Researcher: The target is thrombopoietin, with this sequence: MALSRLLLLCMVASEVRDAETRPIDFVCDRESRRDMNTVAEMEAALADCDALKTLPSPIQLPCIKVHKASWERKLAQEKRGDIAASLGALYGSVRVVKTQSQPGCASALLERLERTVNNYLHIVTHLDIRGSGESPLLSCTPQSTQSLSTVLWTFSRLITGKLEWLMADLTHGCP

The starting minibinder has 81 residues: GLSPTQEFFLFLSEQLDKNQEKFDAKFKEIQKKHGELSEYKQKKKLARFIYYFLLNNDEAYPEFIKLSKEYIEDQKELAKQ

Here is the predicted structure of the unmutated complex.
């Protein structure tokens, strides 16, 4: 019991150190990716927070619709660039809306969303992908919404769509 | 006084106690889904779940981040010796 507990504590501390250098376990461990995805918990919190039914200003939505053949022709670095651009825009919009929100459940949920989006952005920008190719033009016209429900749904679709497809491309380096 | 590393491990220990039911349930899930993995690898998956849990836990997050940074700096200082 005590030795097993100490080992677990050391393993958690090791995850903290490893998070600064590379996200190899994010690429290779689908279950960890599922554990990181807490959108359903945020959707539940939204249902309990009437103050957030309509946001004080619009949030720009990531582009989640993609023609599969077109996406598959992209290089891994271009896919990363597309996803990072989407996460970055979402992060910036959520930060702005957070500063406009009243204290309470609204502020807490937006802070959690901001943090979660930033965590994904950090991981995506630290993926070990060769090349610095840019994704200069995205295929969608940016849309905005004042519905946090729509933001959460779209964010979840980015995670379970484009991001998962990129992870699948990268699994060849997994043990 | 406690070192930053000691404070961080005490914090983690408190979080294990506070969330014991959830983490025990998660470990049983890991054992069921990944019975082919060694116990070490099963515990590593649990440790990763705990890491993400703390990052997403509104109550724990501020202290987790503060103590994590101090822990990392303490480890860098020890590595210089």
């Amino acid at each position: 019991m005590a030795l097993s507990r100490l080992l677990l504590l050391c393993m958690v501390a090791s995850e903290v150190r490893d998070a600064e250098t590379r996200p190899i376990d994010f690429v290779c461990d689908r279950e960890s990716r599922r554990d990181m995805n807490t959108v359903a918990e945020m959707e539940a919190a939204l249902a309990d927070c009437d103050a957030l039914k309509t946001l004080p200003s619009p949030i720009q939505l990531p582009c989640i619709k993609v023609h599969k053949a077109s996406w598959e022709r992209k290089l891994a670095q271009e896919k990363r660039g597309d996803i990072a651009a989407s996460l970055g825009a979402l992060y910036g919009s959520v930060r702005v809306v957070k500063t406009q929100s009243q204290p309470g459940c609204a502020s807490a949920l937006l802070e959690r969303l901001e943090r979660t989006v930033n965590n994904y952005l950090h991981i995506v920008t630290h993926l070990d992908i060769r090349g610095s190719g840019e994704s200069p033009l995205l295929s969608c016209t940016p849309q905005s919404t004042q519905s946090l429900s729509t933001v959460l749904w779209t964010f979840s679709r980015l995670i379970t769509g484009k991001l998962e497809w990129l992870m699948a491309d990268l699994t060849h380096g997994c043990p | 006084g406690l070192s930053p590393t000691q404070e961080f491990f005490l914090f983690l220990s408190e979080q294990l106690d506070k969330n014991q039911e959830k983490f025990d349930a998660k470990f049983k899930e890991i054992q069921k889904k990944h019975g082919e993995l060694s116990e070490y690898k099963q515990k590593k998956k649990l440790a990763r779940f705990i890491y993400y849990f703390l990052l997403n836990n509104d109550e724990a997050y501020p202290e987790f981040i503060k103590l994590s940074k101090e822990y990392i700096e303490d480890q860098k200082e020890l590595a210089k010796q």

How does it sit on the target?

Modeller: All structures and changes in binding here are predicted, not measured. The binder's three helices cover a largely helical surface. Its Phe8, Phe9, Leu12, Leu16, Ala47 and Ile50 meet a hydrophobic strip running from target Leu8 to Val16. Nearby, binder Arg48 pairs with target Glu15, Asp25 and Asp29, and binder Asp17 with target Arg5.

Researcher: With that as the template, what does Lys44 to Leu in helix 2 do?

Modeller: Predicted binding is about unchanged, so the template stays. The lysine grazes target Met11 and Glu15. Leucine settles against Met11, a reasonable hydrophobic match that brings no clear benefit.

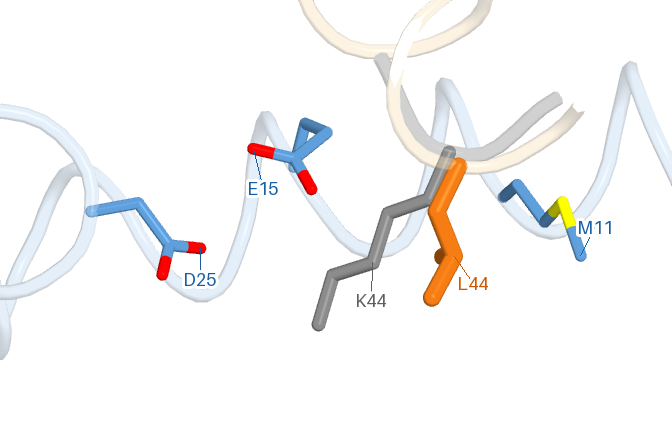
Lys44 to Leu, with the old side chain gray, the new one orange, and target Met11, Glu15 and Asp25 blue. Here and below, any dashes link polar atoms that lie close in one sampled model; only those that persist from model to model count as bonds in the text.

Researcher: And Phe9 to Leu in helix 1, with Arg48 to Glu in helix 2?

Modeller: That is a predicted loss. Leucine keeps target Leu9 but gives up Cys10 and Ala13. Glutamate hydrogen-bonds to target Ser32, but puts negative charge beside the acidic residues that arginine paired with. Repulsion and reduced packing are both plausible causes.

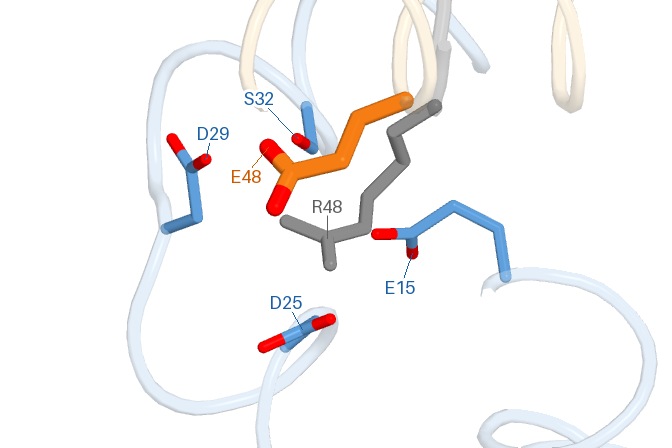
Arg48 to Glu beside target Glu15, Asp25, Asp29 and Ser32.

Researcher: What about Lys26 to Tyr in helix 1?

Modeller: It scores about level with the template. Salt bridges to target Glu31 and Asp35 give way to a hydrogen bond with Asp35, suggesting that a positive charge is optional here.

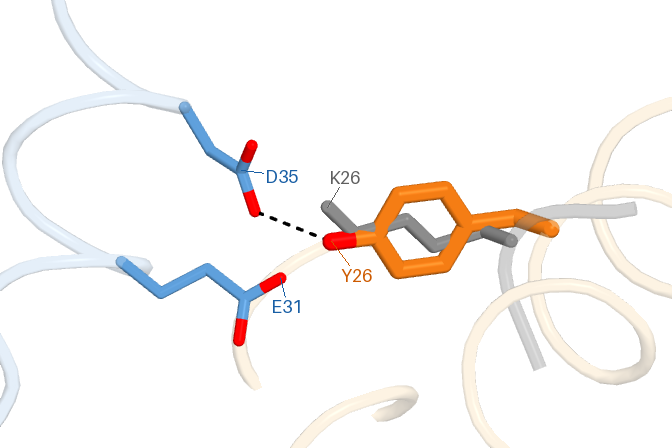
Lys26 to Tyr with target Glu31 and Asp35.

Researcher: Phe64 to Leu, in helix 3?

Modeller: The calculation has no real preference. The ring rests on target Val16, whereas leucine makes no lasting contact, so this packing appears dispensable.

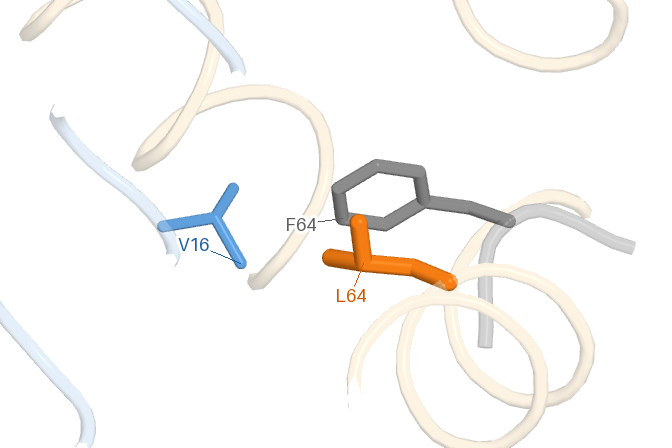
Phe64 to Leu near target Val16.

Researcher: How does Lys33 to Glu fare, at the end of helix 1?

Modeller: Predicted binding hardly moves. Lysine only brushes target Glu31. Glutamate brings a like charge near it, while a similar pairing between binder Glu29 and target Glu31 disappears, perhaps offsetting the cost.

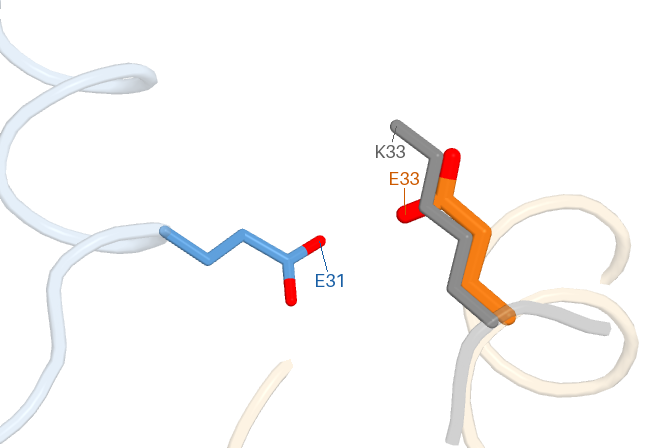
Lys33 to Glu near target Glu31.

Researcher: And Ile65 to Lys in helix 3?

Modeller: It is predicted to boost binding, and this mutant becomes the template. Neither side chain contacts the target consistently. Elsewhere, target Glu31 loses both its salt bridge with binder Lys26 and its proximity to binder Glu29. These contacts do not explain the gain.

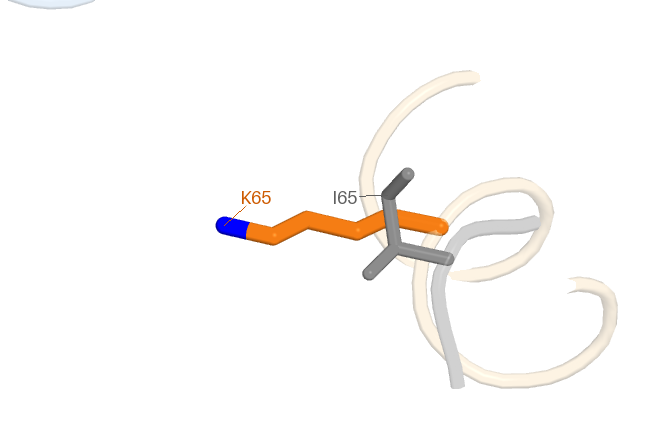
Ile65 to Lys, with no target residue close enough to draw.

Researcher: What about Ser13 to Asp in helix 1, with Phe49 to Ile in helix 2?

Modeller: The pair scores below the template. Aspartate makes a salt bridge with target Arg5 where serine made a hydrogen bond, but isoleucine scarcely reaches target Asp35, on which the ring lay. Binder Lys44 also loses a salt bridge to target Glu15. The lost contacts may outweigh the new ones, though neither mutation can be blamed alone.

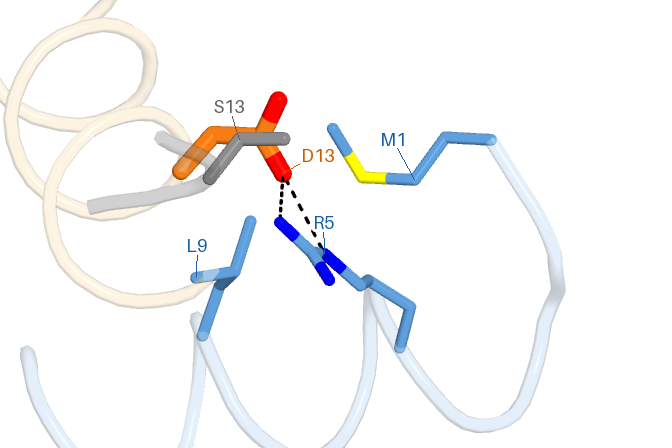
Ser13 to Asp with target Met1, Arg5 and Leu9.

Researcher: Lys45 to Asn in helix 2, together with Tyr61 to Thr in helix 3?

Modeller: The calculation disfavors this mutant. Asparagine cannot keep lysine's salt bridge to target Asp29. Threonine still touches target Arg115, as tyrosine did, but the backbone hydrogen bond between binder Leu55 and that arginine goes. Either mutation could be responsible.

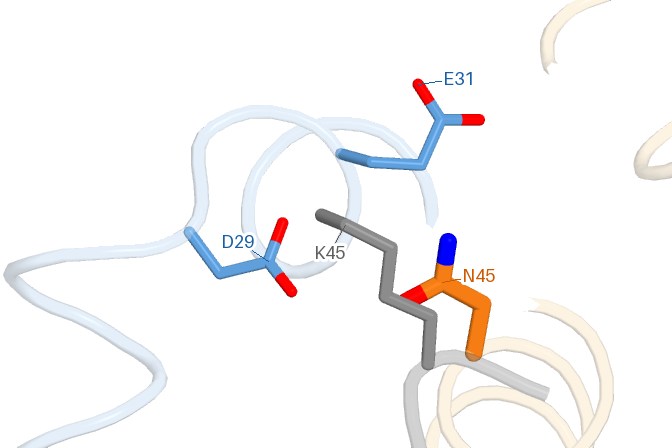
Lys45 to Asn near target Asp29 and Glu31.

Researcher: What does Lys43 to Ser do in helix 2?

Modeller: It is essentially neutral in the prediction. Serine stays against target Met11 and drops the hydrogen bond to target Ser4, which seems to contribute little.

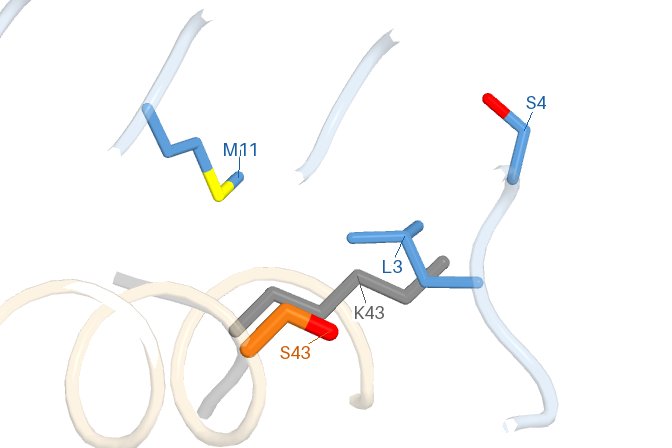
Lys43 to Ser with target Leu3, Ser4 and Met11.

Researcher: And Asp17 to Tyr in helix 1?

Modeller: There is no clear predicted gain or loss. Target Arg5 loses its salt bridge to this position and a hydrogen bond to binder Ser13. Such polar contacts can be worth little because water competes for them.

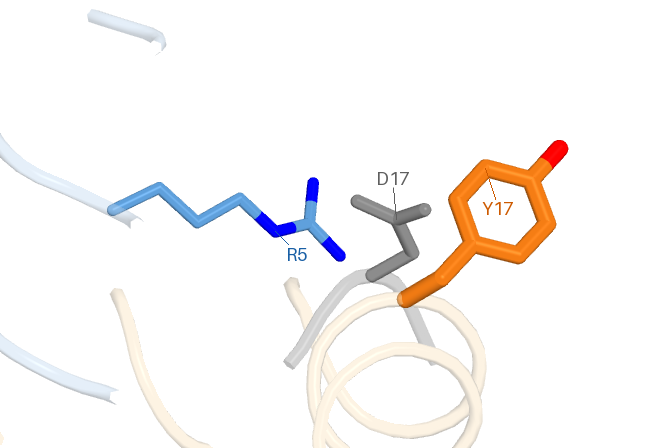
Asp17 to Tyr near target Arg5.

Researcher: How about Phe49 to Trp in helix 2?

Modeller: That gives a large predicted gain, and Trp49 joins Lys65 in the template. Both rings lie against target Asp35, but the broader indole may fit this surface better. Elsewhere, binder Leu12 and Ser13 gain packing on target Ala13 and Leu9, and binder Tyr51 hydrogen-bonds to target Glu20. Binder Lys26 and Lys45 lose salt bridges, so the interface may be settling differently.

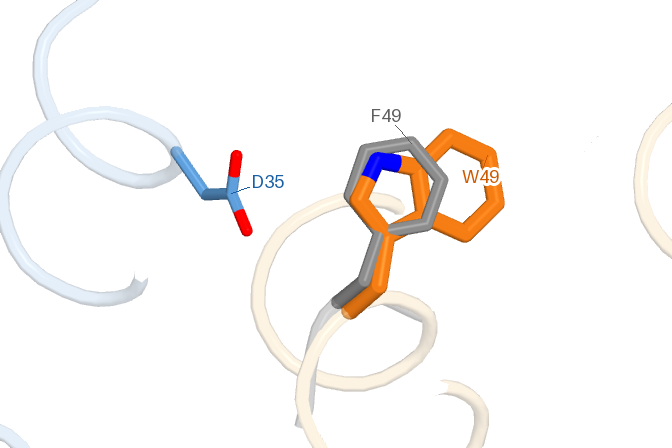
Phe49 to Trp beside target Asp35.

Researcher: Phe27 to Ile in helix 1, plus Lys43 to Thr in helix 2?

Modeller: This mutant scores much like the template, which is kept. Position 27 has no steady target contact either way. Position 43 keeps target Met11 and exchanges Leu3 for Leu8, again tolerating a small polar residue.

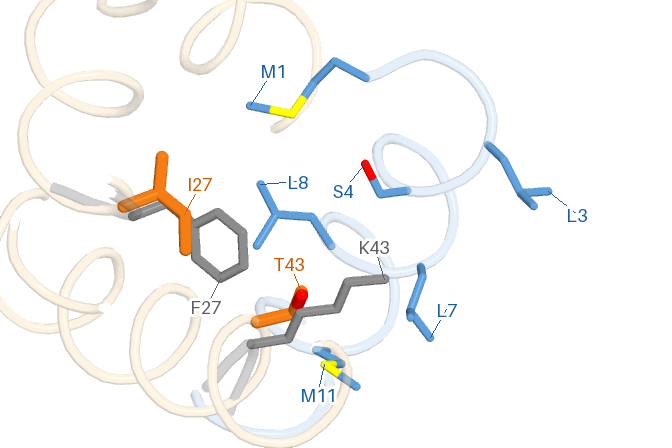
Lys43 to Thr and Phe27 to Ile, with target residues including Leu3, Leu8 and Met11.

Researcher: What about Lys44 to Thr in helix 2, with Ile72 to Asn in helix 3?

Modeller: Together they are predicted to diminish binding sharply. Threonine largely gives up lysine's packing on target Glu15. Isoleucine spans target Arg17, Glu20 and Thr21, while polar asparagine keeps only Glu20. The contacts that binder Leu12, Ser13 and Tyr51 gained with Trp49 also vanish. Lost packing is a likely cause, but each mutation's share is unknown.

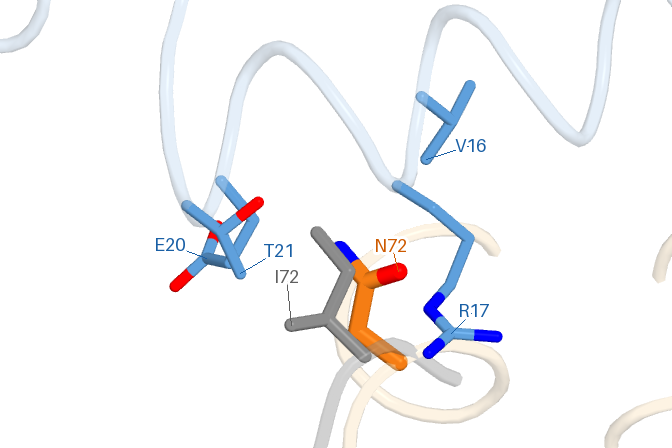
Ile72 to Asn with target Val16, Arg17, Glu20 and Thr21.

Researcher: And Leu16 to Val with Gln31 to Met, both in helix 1?

Modeller: The result is a predicted loss. Leucine nestles against target Leu8 and Leu9, which the shorter valine only skims, and the same Leu12, Ser13 and Tyr51 contacts go. Position 31 makes no lasting contact in either form, so valine is the likelier cause, though it is not isolated.

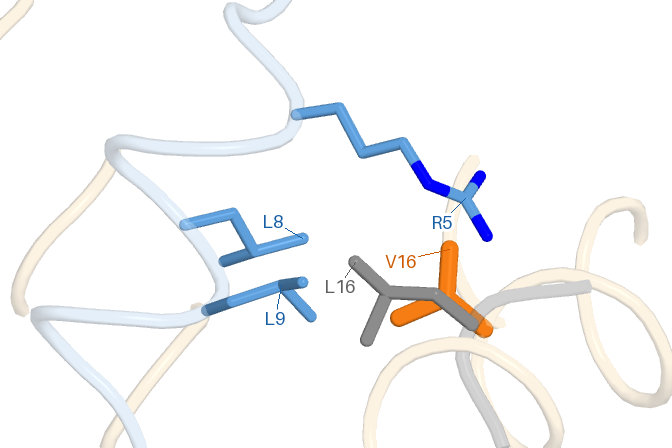
Leu16 to Val near target Arg5, Leu8 and Leu9.

Researcher: How does Ile72 to Leu fare in helix 3?

Modeller: It scores far below the template. Leucine keeps target Arg17 and Glu20 but trades Thr21 for Val16, and those binder Leu12, Ser13 and Tyr51 contacts disappear again. The two side chains are alike in size and hydrophobicity, so isoleucine's branching near the backbone probably matters.

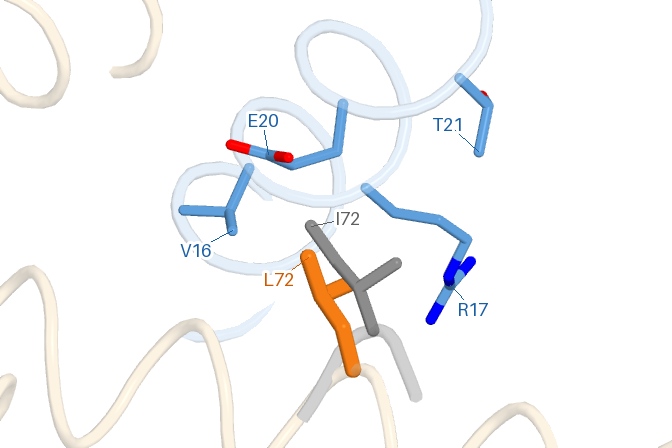
Ile72 to Leu with target Val16, Arg17, Glu20 and Thr21.

Researcher: Trp49 to Leu, in helix 2?

Modeller: It is strongly disfavored by the calculation. Leucine still touches target Asp35, but binder Leu12 leaves target Ala13 and binder Lys45 loses a salt bridge to target Glu31. Merely reaching Asp35 seems insufficient; a broad ring may help seat the whole binder.

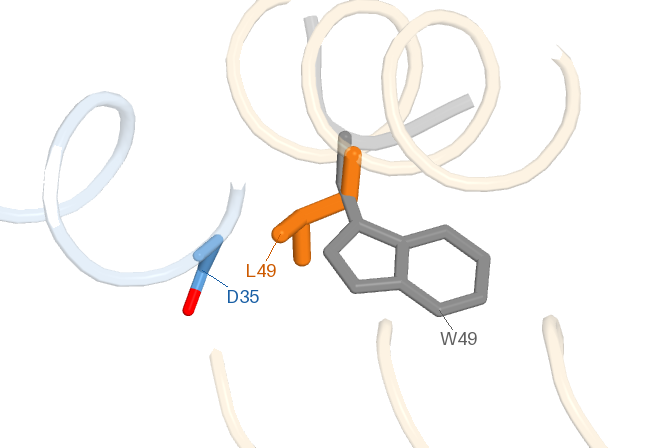
Trp49 to Leu beside target Asp35.

Researcher: What about Ala47 to Leu with Tyr52 to Thr, both in helix 2?

Modeller: The calculation favors this mutant, making it the template. Leucine keeps alanine's contacts with target Met11 and Val12 and extends to Glu15. Threonine retains target Asp35 and Met36 but loses tyrosine's contact with Ser32. Fuller packing at position 47 may help, although binder Tyr40, Lys43 and Leu46 lose some of theirs, and neither mutation can be credited separately.

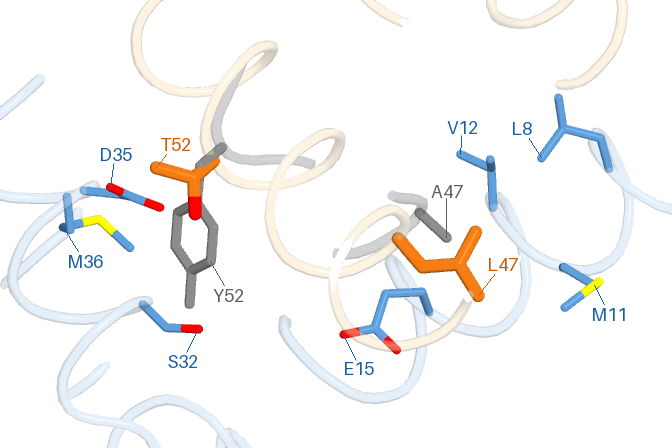
Ala47 to Leu and Tyr52 to Thr, with target residues including Met11, Val12, Glu15, Asp35 and Met36.

Researcher: Which design is best overall?

Modeller: The one carrying Ala47 to Leu, Phe49 to Trp, Tyr52 to Thr and Ile65 to Lys: GLSPTQEFFLFLSEQLDKNQEKFDAKFKEIQKKHGELSEYKQKKKLLRWIYTFLLNNDEAYPEFKKLSKEYIEDQKELAKQ

It scores far above the starting design, with a confidently predicted interface. Here binder Lys65 forms a salt bridge with target Glu20. Trp49 no longer shows a steady target contact, so the reason for its benefit remains uncertain.

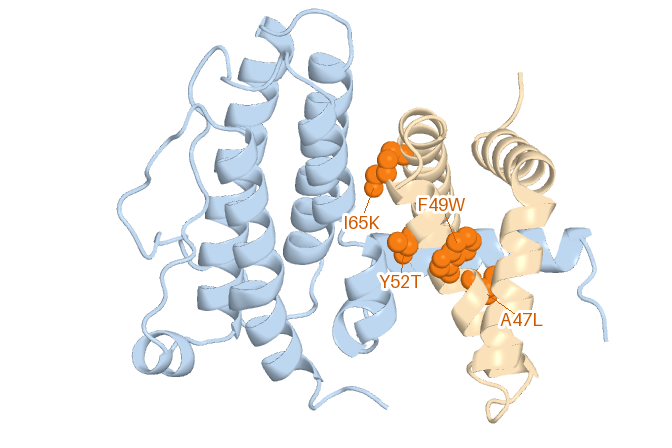
The final complex, with the target pale blue, the binder pale orange and the mutated side chains as orange spheres.

Researcher: So what does this target want from a binder?

Modeller: The predictions favor hydrophobic cover from target Leu8 to Val16, supplied by binder Phe8, Phe9, Leu12, Leu16, Leu47 and Ile50. The clearest preferences on the binder are tryptophan at 49 and isoleucine at 72. Lysine at 65 is also favored, as is Leu47 together with Thr52, while Arg48 complements the target's acidic patch. Binder positions 17, 26, 33, 43 and 64 tolerate the substitutions tried.

The predictions argue against leucine at 49 or 72. Less certainly, because the evidence comes from paired mutations, they discourage an acid at 48, smaller side chains at 9, 16 or 61, and removing the charge at 45. Overall, they appear to reward side-chain shape and fit more reliably than an added salt bridge.